The target was a DUF2200 domain-containing protein from Erysipelotrichaceae.

Target sequence: MSKLNTMTTEFTTYYAHVLKEAEDRNHTKEQVDTIIMWLTGYDEKALNQMIESRIDMEHFIKEAPAIHPNASMIQGRVNGEVVQDMQESTLKTIRQLEVLLEQLNKDEPLSTILRK

Starting nanobody, numbered sequentially along the chain: QVQLVESGGRLVQTGGSLRLSCAASGDTSSIALFGWFRQAPGKEREFVAAIIVIGDYAYYADSVAGRFTISRDNAKNTVALQMNSLKPEDTAIYYCAAFDFAGSGSGYDYWGQGTQVTVSS

Modelled complex:
């Protein structure tokens, strides 16, 4: 994740990386998409439109229809930063997504990953 | 550990079509994305098209959308760029590139040496 965790990384490049990592661990594109859509409020059509665009991660998050209210329940450490202690920002949301995707790659079920 | 070799570049007339091919060799198991870029004389290298390895999902620069099609043949380990309705503005050296999810750099990790496309009026 360190290669691709900046606000200027192109979303579709980040998405391709995330998909490859998940597929290597026997997880599916559908599971990845479910996590992204849960956090950001994009539906499947809108997510596919963003995948076809050349926007960066900052714009991908800023244009999200609705960050899930339970995103505040996401806790973890990414690159030495304690995510729940970060001030509200686009960067915090990117780190929150990284936490969720790391949980998938550690074989946690979606029922645990998607905060209730 | 990945080598990319482009082929198929040549002189064509405006309105013509051309198919470029990129052969990948070496260990491609961690490649997440293949791309085509181009560079015209005196200009910066620019993105043309890319294809996500998982699902073969393709995307394009606005300047080529609807005219160019990127595709991949996993069995032959090749990536192709079908270029239709060519314009003089498409004249450039075309580069194949590969993005390694295990790589340490901030962009595409592997690049071919390029193939020249020239579109005449």
């Amino acid at each position: 994740m360190s290669k691709l965790n900046t606000m200027t990384t192109e979303f579709t490049t980040y998405y391709a990386h995330v998909l490859k990592e998940a597929e290597d661990r026997n997880h599916t594109k559908e599971q990845v998409d479910t996590i992204i859509m849960w956090l950001t409020g994009y539906d499947e059509k809108a997510l596919n439109q963003m995948i076809e665009s050349r926007i960066d991660m900052e714009h991908f998050i800023k244009e999200a229809p609705a960050i899930h209210p339970n995103a505040s329940m996401i806790q973890g450490r990414v690159n030495g930063e304690v995510v729940q202690d970060m001030q509200e920002s686009t960067l915090k949301t990117i780190r929150q997504l990284e936490v969720l995707l790391e949980q998938l790659n550690k074989d946690e079920p979606l029922s645990t990953i998607l905060r209730k | 550990q990945v080598q990319l070799v482009e082929s198929g570049g040549r002189l064509v007339q405006t309105g013509g079509s051309l198919r470029l091919s990129c052969a990948a060799s070496g260990d491609t198991s961690s490649i997440a994305l293949f791309g085509w870029f181009r560079q015209a004389p005196g200009k910066e290298r620019e993105f043309v098209a890319a294809i996500i390895v998982i699902g073969d999902y393709a995307y394009y620069a606005d300047s080529v959308a609807g005219r160019f099609t990127i595709s991949r043949d996993n069995a032959k380990n090749t990536v192709a760029l079908q270029m239709n309705s060519l314009k003089p503005e498409d004249t450039a050296i075309y580069y194949c590139a590969a993005f390694d999810f295990a790589g340490s750099g901030s962009g595409y990790d592997y690049w071919g040496q390029g193939t020249q496309v020239t579109v005449s009026s």

All structures and binding outcomes were predicted by computer, not measured at the bench.

## Variant 1: positions 30, 33 and 107

S30R+L33R+G107S ranked far worse than the starting design. The nanobody could no longer be placed reliably. Its L33, in CDR1, had rested on target T13 and A16, a small, uncharged patch that probably suited arginine poorly, though the other changes may have contributed.

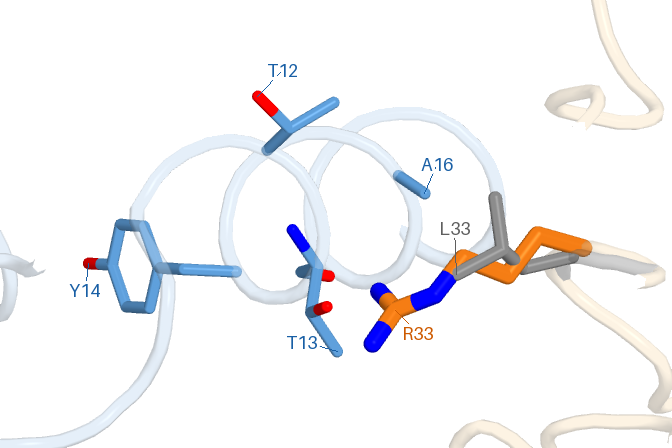
L33R laid onto the earlier pose, with the old side chain gray, the new one orange and target T12, T13, Y14 and A16 blue. Dashes in these pictures mark polar contacts in a single prediction; the text counts only contacts that most of the models share.

## Variant 2: positions 54, 101 and 103

I54W+F101Y+G103D was far inferior by the score. Binder I54, in CDR2, had lain against target L19, K20 and E23, where tryptophan may have been too bulky. With no credible complex to inspect, the three effects could not be separated.

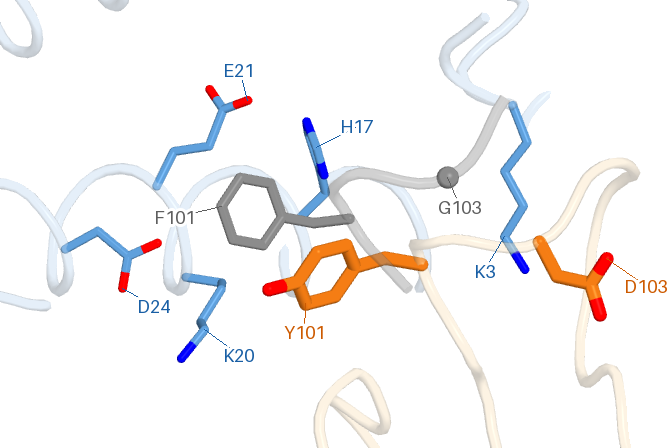
F101Y and G103D beside target K3, H17, K20, E21 and D24.

## Variant 3: positions 32, 33 and 101

A32G+L33E+F101Y was predicted to destabilize the complex severely, leaving its arrangement uncertain. Binder A32 and L33 had both covered target A16. Removing a methyl group from one and charging the other plausibly spoiled that nonpolar contact.

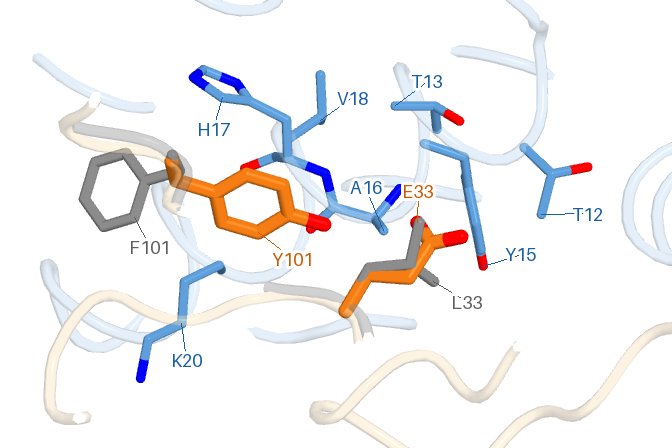
F101Y and L33E overlaid on the earlier pose, near target T13, A16, H17 and K20.

## Variant 4: positions 55 and 101

G55F+F101Y ranked better and became the incumbent. Where glycine had made no lasting contact, F55 in CDR2 reached target Y15, L19 and K29. In CDR3, Y101 kept the ring's contacts with target H17, K20, E21 and D24, trading a backbone hydrogen bond to H17 for a hydrogen bond to D24. The added nonpolar packing was a likely benefit, although neither change was tested alone here.

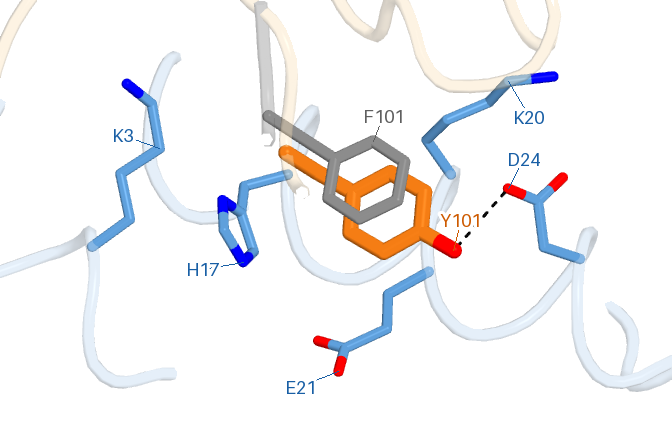
F101Y among target H17, K20, E21 and D24.

## Variant 5: positions 32, 54 and 105

With A32Q+I54K+G105E, the design ranked far below the incumbent and had no dependable binding mode. Binder A32 had touched target A16, and I54 had touched target L19, so polar replacements may have been costly to bury.

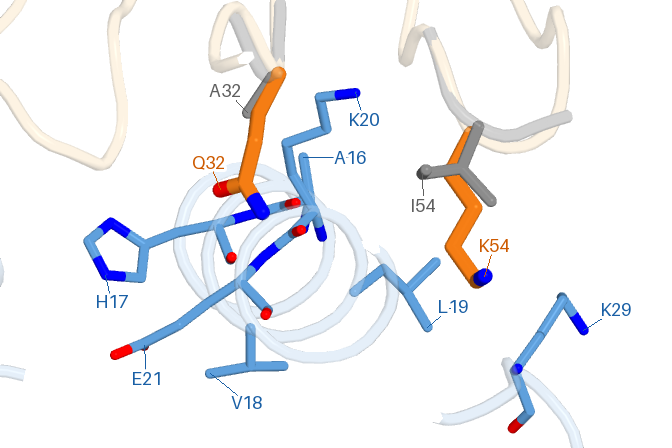
I54K and A32Q superimposed on the earlier pose, near target A16, L19 and K20.

## Variant 6: positions 30, 33 and 99

S30A+L33I+F99Y proved greatly inferior by the score. Binder F99, in CDR3, had sat among target K3, L4, T13 and H17, perhaps with no room for a hydroxyl. The modelled complex was too uncertain to confirm this.

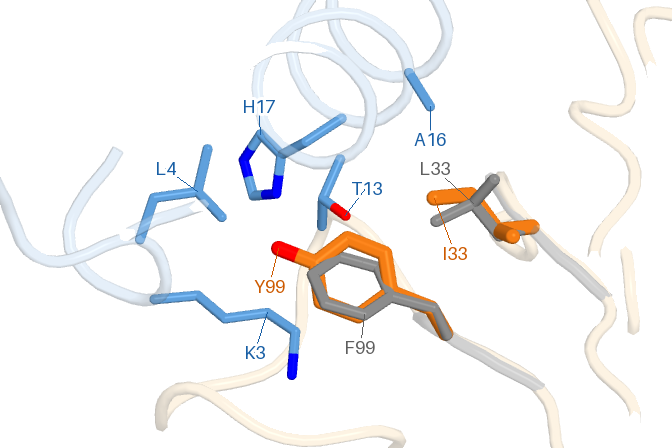
F99Y and L33I laid onto the earlier pose, with target K3, L4, T13, A16 and H17.

## Variant 7: positions 33, 54 and 102

L33I+I54A+A102N was predicted to stabilize the complex and was carried forward. The nanobody shifted: I33 retained only target A16, A54 kept target L19 and K20 but released E23, and N102 grazed target K3. Binder F55 now packed against E23 and made a backbone hydrogen bond to it, while binder S29 and A32 lost their hold on target K20. Shortening residue 54 may have let the neighbouring ring settle, but that change was not isolated.

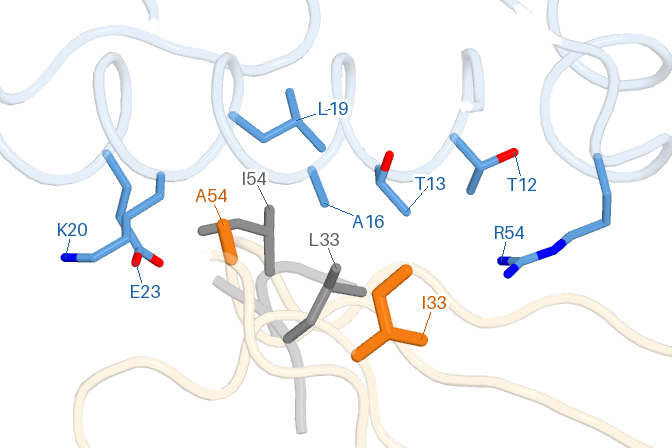
I54A and L33I with target T13, A16, L19, K20 and E23.

## Variant 8: position 55

The reversion F55G ranked far worse. It removed the ring lying on target L19, E23, T28 and K29, and no convincing complex remained. Glycine had been tolerated at the start, so the shifted interface had apparently come to depend on F55.

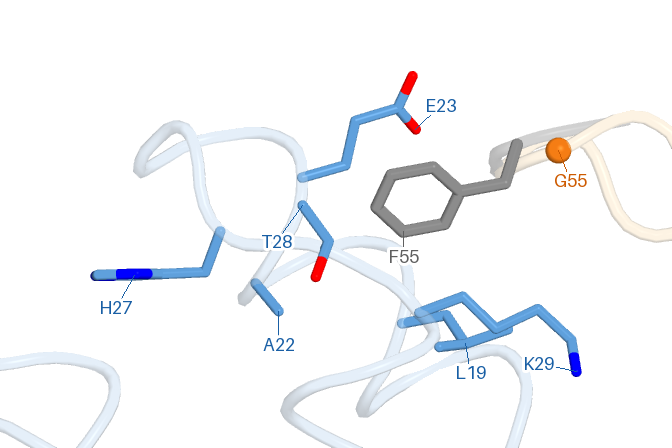
F55G beside target L19, E23, T28 and K29.

## Variant 9: positions 33 and 106

A large destabilization was predicted for I33T+S106V, with no settled placement. Binder I33 had contacted target A16, whereas S106 had no regular partner. That made the smaller, more polar threonine the likelier cause.

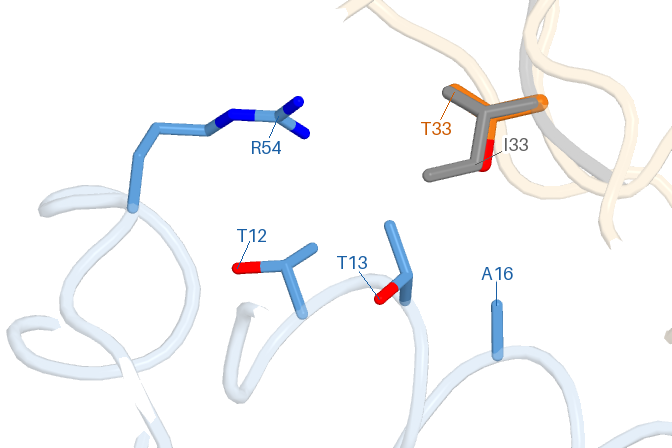
I33T overlaid on the earlier pose, near target T12, T13 and A16.

## Variant 10: positions 33, 52 and 55

I33L+I52L+F55D ranked much worse and could not be positioned with confidence. Aspartate replaced the binder's ring with a negative charge near target E23, a probable repulsion. The altered branching at binder 52 may also have disturbed packing on target Y15 and A16.

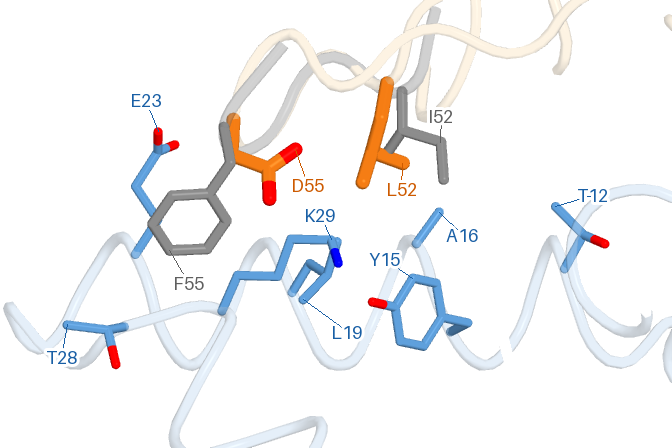
F55D and I52L superimposed on the earlier pose, with target Y15, A16, L19, E23 and K29.

## Variant 11: positions 55, 102 and 108

By the score, F55W+N102S+Y108W was far inferior. Binder W55 still covered target L19, E23, T28 and K29, but lacked the backbone hydrogen bond to E23. Binder S102 lost a glancing contact with target K3, and W108, like the tyrosine, only brushed target R54. These modest differences did not fully explain so large a drop.

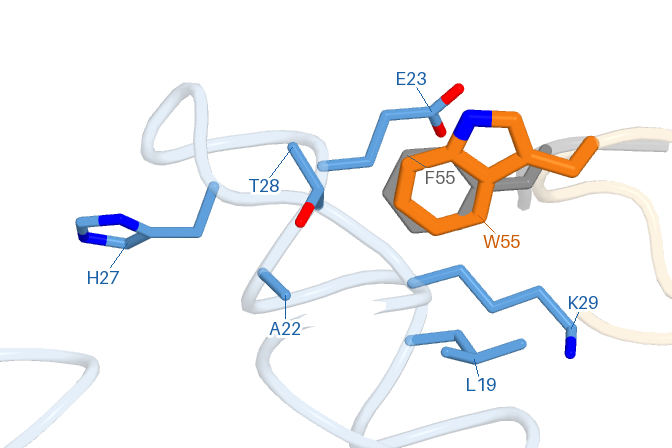
F55W against target L19, E23, T28 and K29.

## Variant 12: position 55

F55T alone was predicted to destabilize the complex strongly. No trustworthy arrangement emerged, presumably because threonine was too short to span target L19 and the aliphatic stems of E23 and K29.

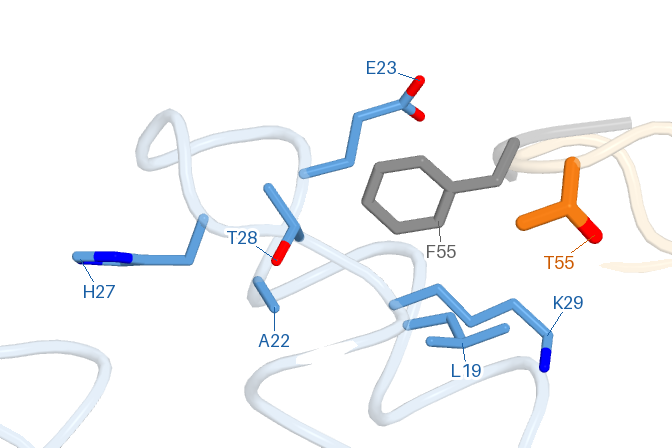
F55T near target L19, E23, T28 and K29.

## Variant 13: positions 33, 55 and 101

I33R+F55Y+Y101F ranked far worse, its binding mode unresolved. It put a charge where the binder had met target A16, added a hydroxyl to the ring on target L19 and removed one from the ring on target K20. Arginine at 33 had already featured in a losing variant, so Y55 could not be judged separately.

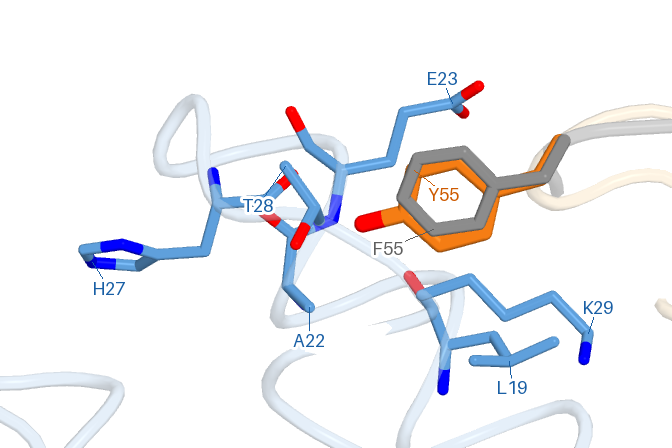
F55Y laid onto the earlier pose, with target L19, E23, T28 and K29.

## Variant 14: positions 55 and 99

F55I+F99S was inferior to the incumbent by the score. Binder I55 held target L19, E23 and K29 but lost T28 and the hydrogen bond to E23, and binder A54 slipped off L19. S99 gave up phenylalanine's contact with target T13, while binder G105 and G107 gained backbone hydrogen bonds to target E10. Losses in CDR2 may have outweighed a gain in CDR3.

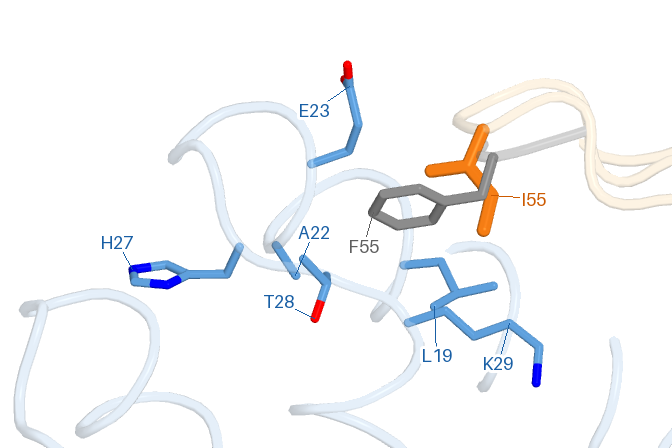
F55I among target L19, E23, T28 and K29.

## Variant 15: positions 52, 59 and 108

I52V+Y59F+Y108P ranked about level with the incumbent and was not kept. Binder V52 lost target Y15, which binder Y57 picked up, and F59 added target I51 to T12 and E52. P108 remained marginal. Binder Y101 gained a backbone hydrogen bond to target H17, but binder D62 approached the like-charged E52, so gains and losses perhaps cancelled.

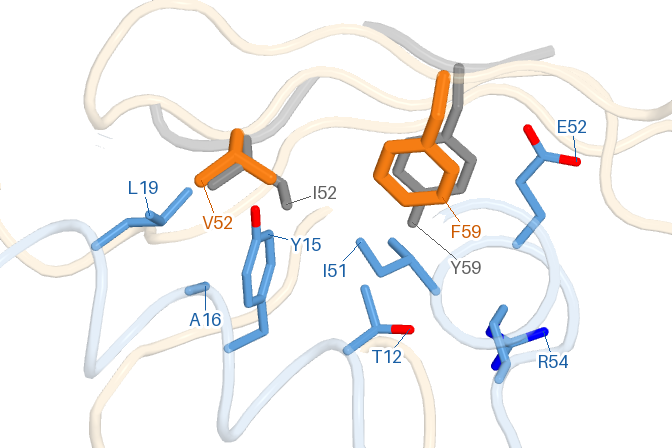
Y59F and I52V with target T12, Y15, A16, I51 and E52.

## Variant 16: positions 59, 102 and 106

For Y59E+N102D+S106H, the prediction was a heavily destabilized complex of uncertain geometry. Binder Y59, in CDR2, had leaned on target T12 and E52. Glutamate would remove that ring and face another acid, a plausible but unisolated cause.

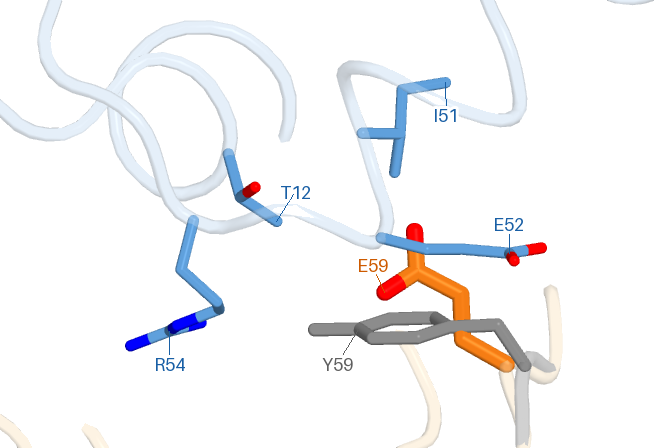
Y59E overlaid on the earlier pose, near target T12, I51, E52 and R54.

## Variant 17: position 55

F55R ranked far worse, with no reliable placement. Arginine could in principle have paired with target E23, but the site also held L19 and the positive K29, and seemed to prefer a compact nonpolar ring.

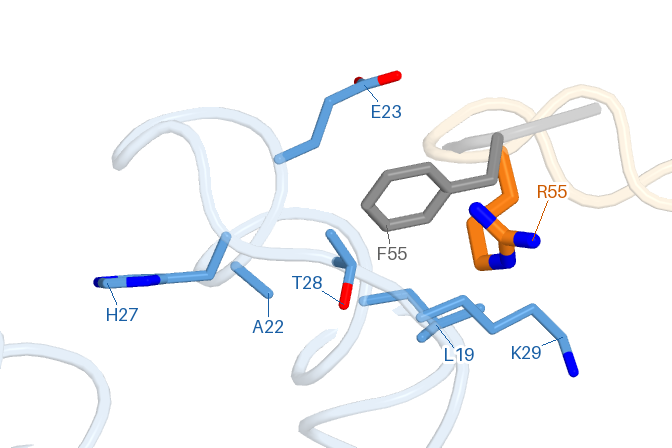
F55R superimposed on the earlier pose, beside target L19, E23, T28 and K29.

## Variant 18: position 99

F99A was far superior by the score and became the incumbent. Alanine surrendered the contact with target T13, yet binder G105 formed a backbone-to-backbone hydrogen bond with target E10, and binder G107 also bonded to E10 through its backbone. The same bonds had appeared with S99, suggesting that the large ring had kept CDR3 from reaching this target loop. This time F55 was intact.

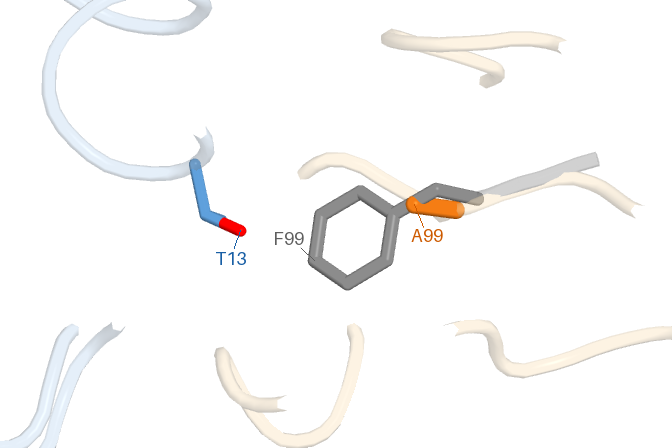
F99A beside target T13.

## Variant 19: positions 32, 106 and 107

A32I+S106T+G107R ranked better and was kept. Binder I32 packed on target A16 and H17, where alanine had only skimmed A16. T106 lightly touched target T8, T9, E10 and R54, while R107 lost glycine's hydrogen bond to E10. Binder Y101 gained a hydrogen bond to target E21, and binder A54 exchanged target K20 for E23. Fuller packing at 32 could explain the gain, though no change was isolated.

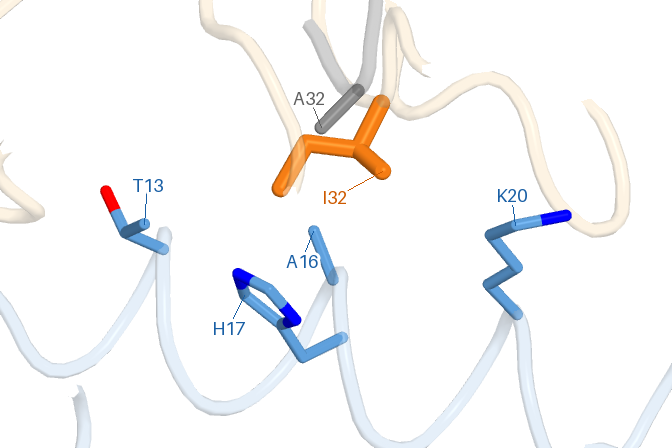
A32I with target T13, A16, H17 and K20.

## The resulting design

Variant 19 was the overall best and ranked far better than the start, with a confidently predicted interface. It carried A32I+L33I+I54A+G55F+F99A+F101Y+A102N+S106T+G107R.

Final sequence: QVQLVESGGRLVQTGGSLRLSCAASGDTSSIIIFGWFRQAPGKEREFVAAIIVAFDYAYYADSVAGRFTISRDNAKNTVALQMNSLKPEDTAIYYCAAADYNGSGTRYDYWGQGTQVTVSS

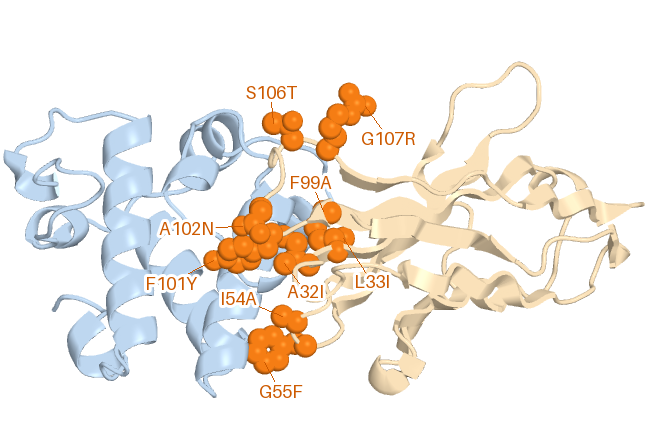
The final complex, with the target pale blue, the binder pale orange and side chains differing from the start as orange spheres.

## What the target wanted

The predictions favored phenylalanine at binder 55, against target L19, E23, T28 and K29, with a small alanine beside it at 54. Aliphatic side chains at binder 32, 33 and 52 surrounded target A16. Binder Y57 and Y59 met the region around target E52, while binder Y101 lay on target H17 and K20 and hydrogen-bonded to E21. A small residue at binder 99 was strongly favored, apparently because it let the CDR3 backbone reach target E10.

The predictions most clearly disfavored replacing binder F55 with glycine, threonine or arginine. On the weaker evidence of combined changes, they also argued against other substitutes at 55, polar or charged residues at 33, tryptophan or lysine at 54, and an acid at 59.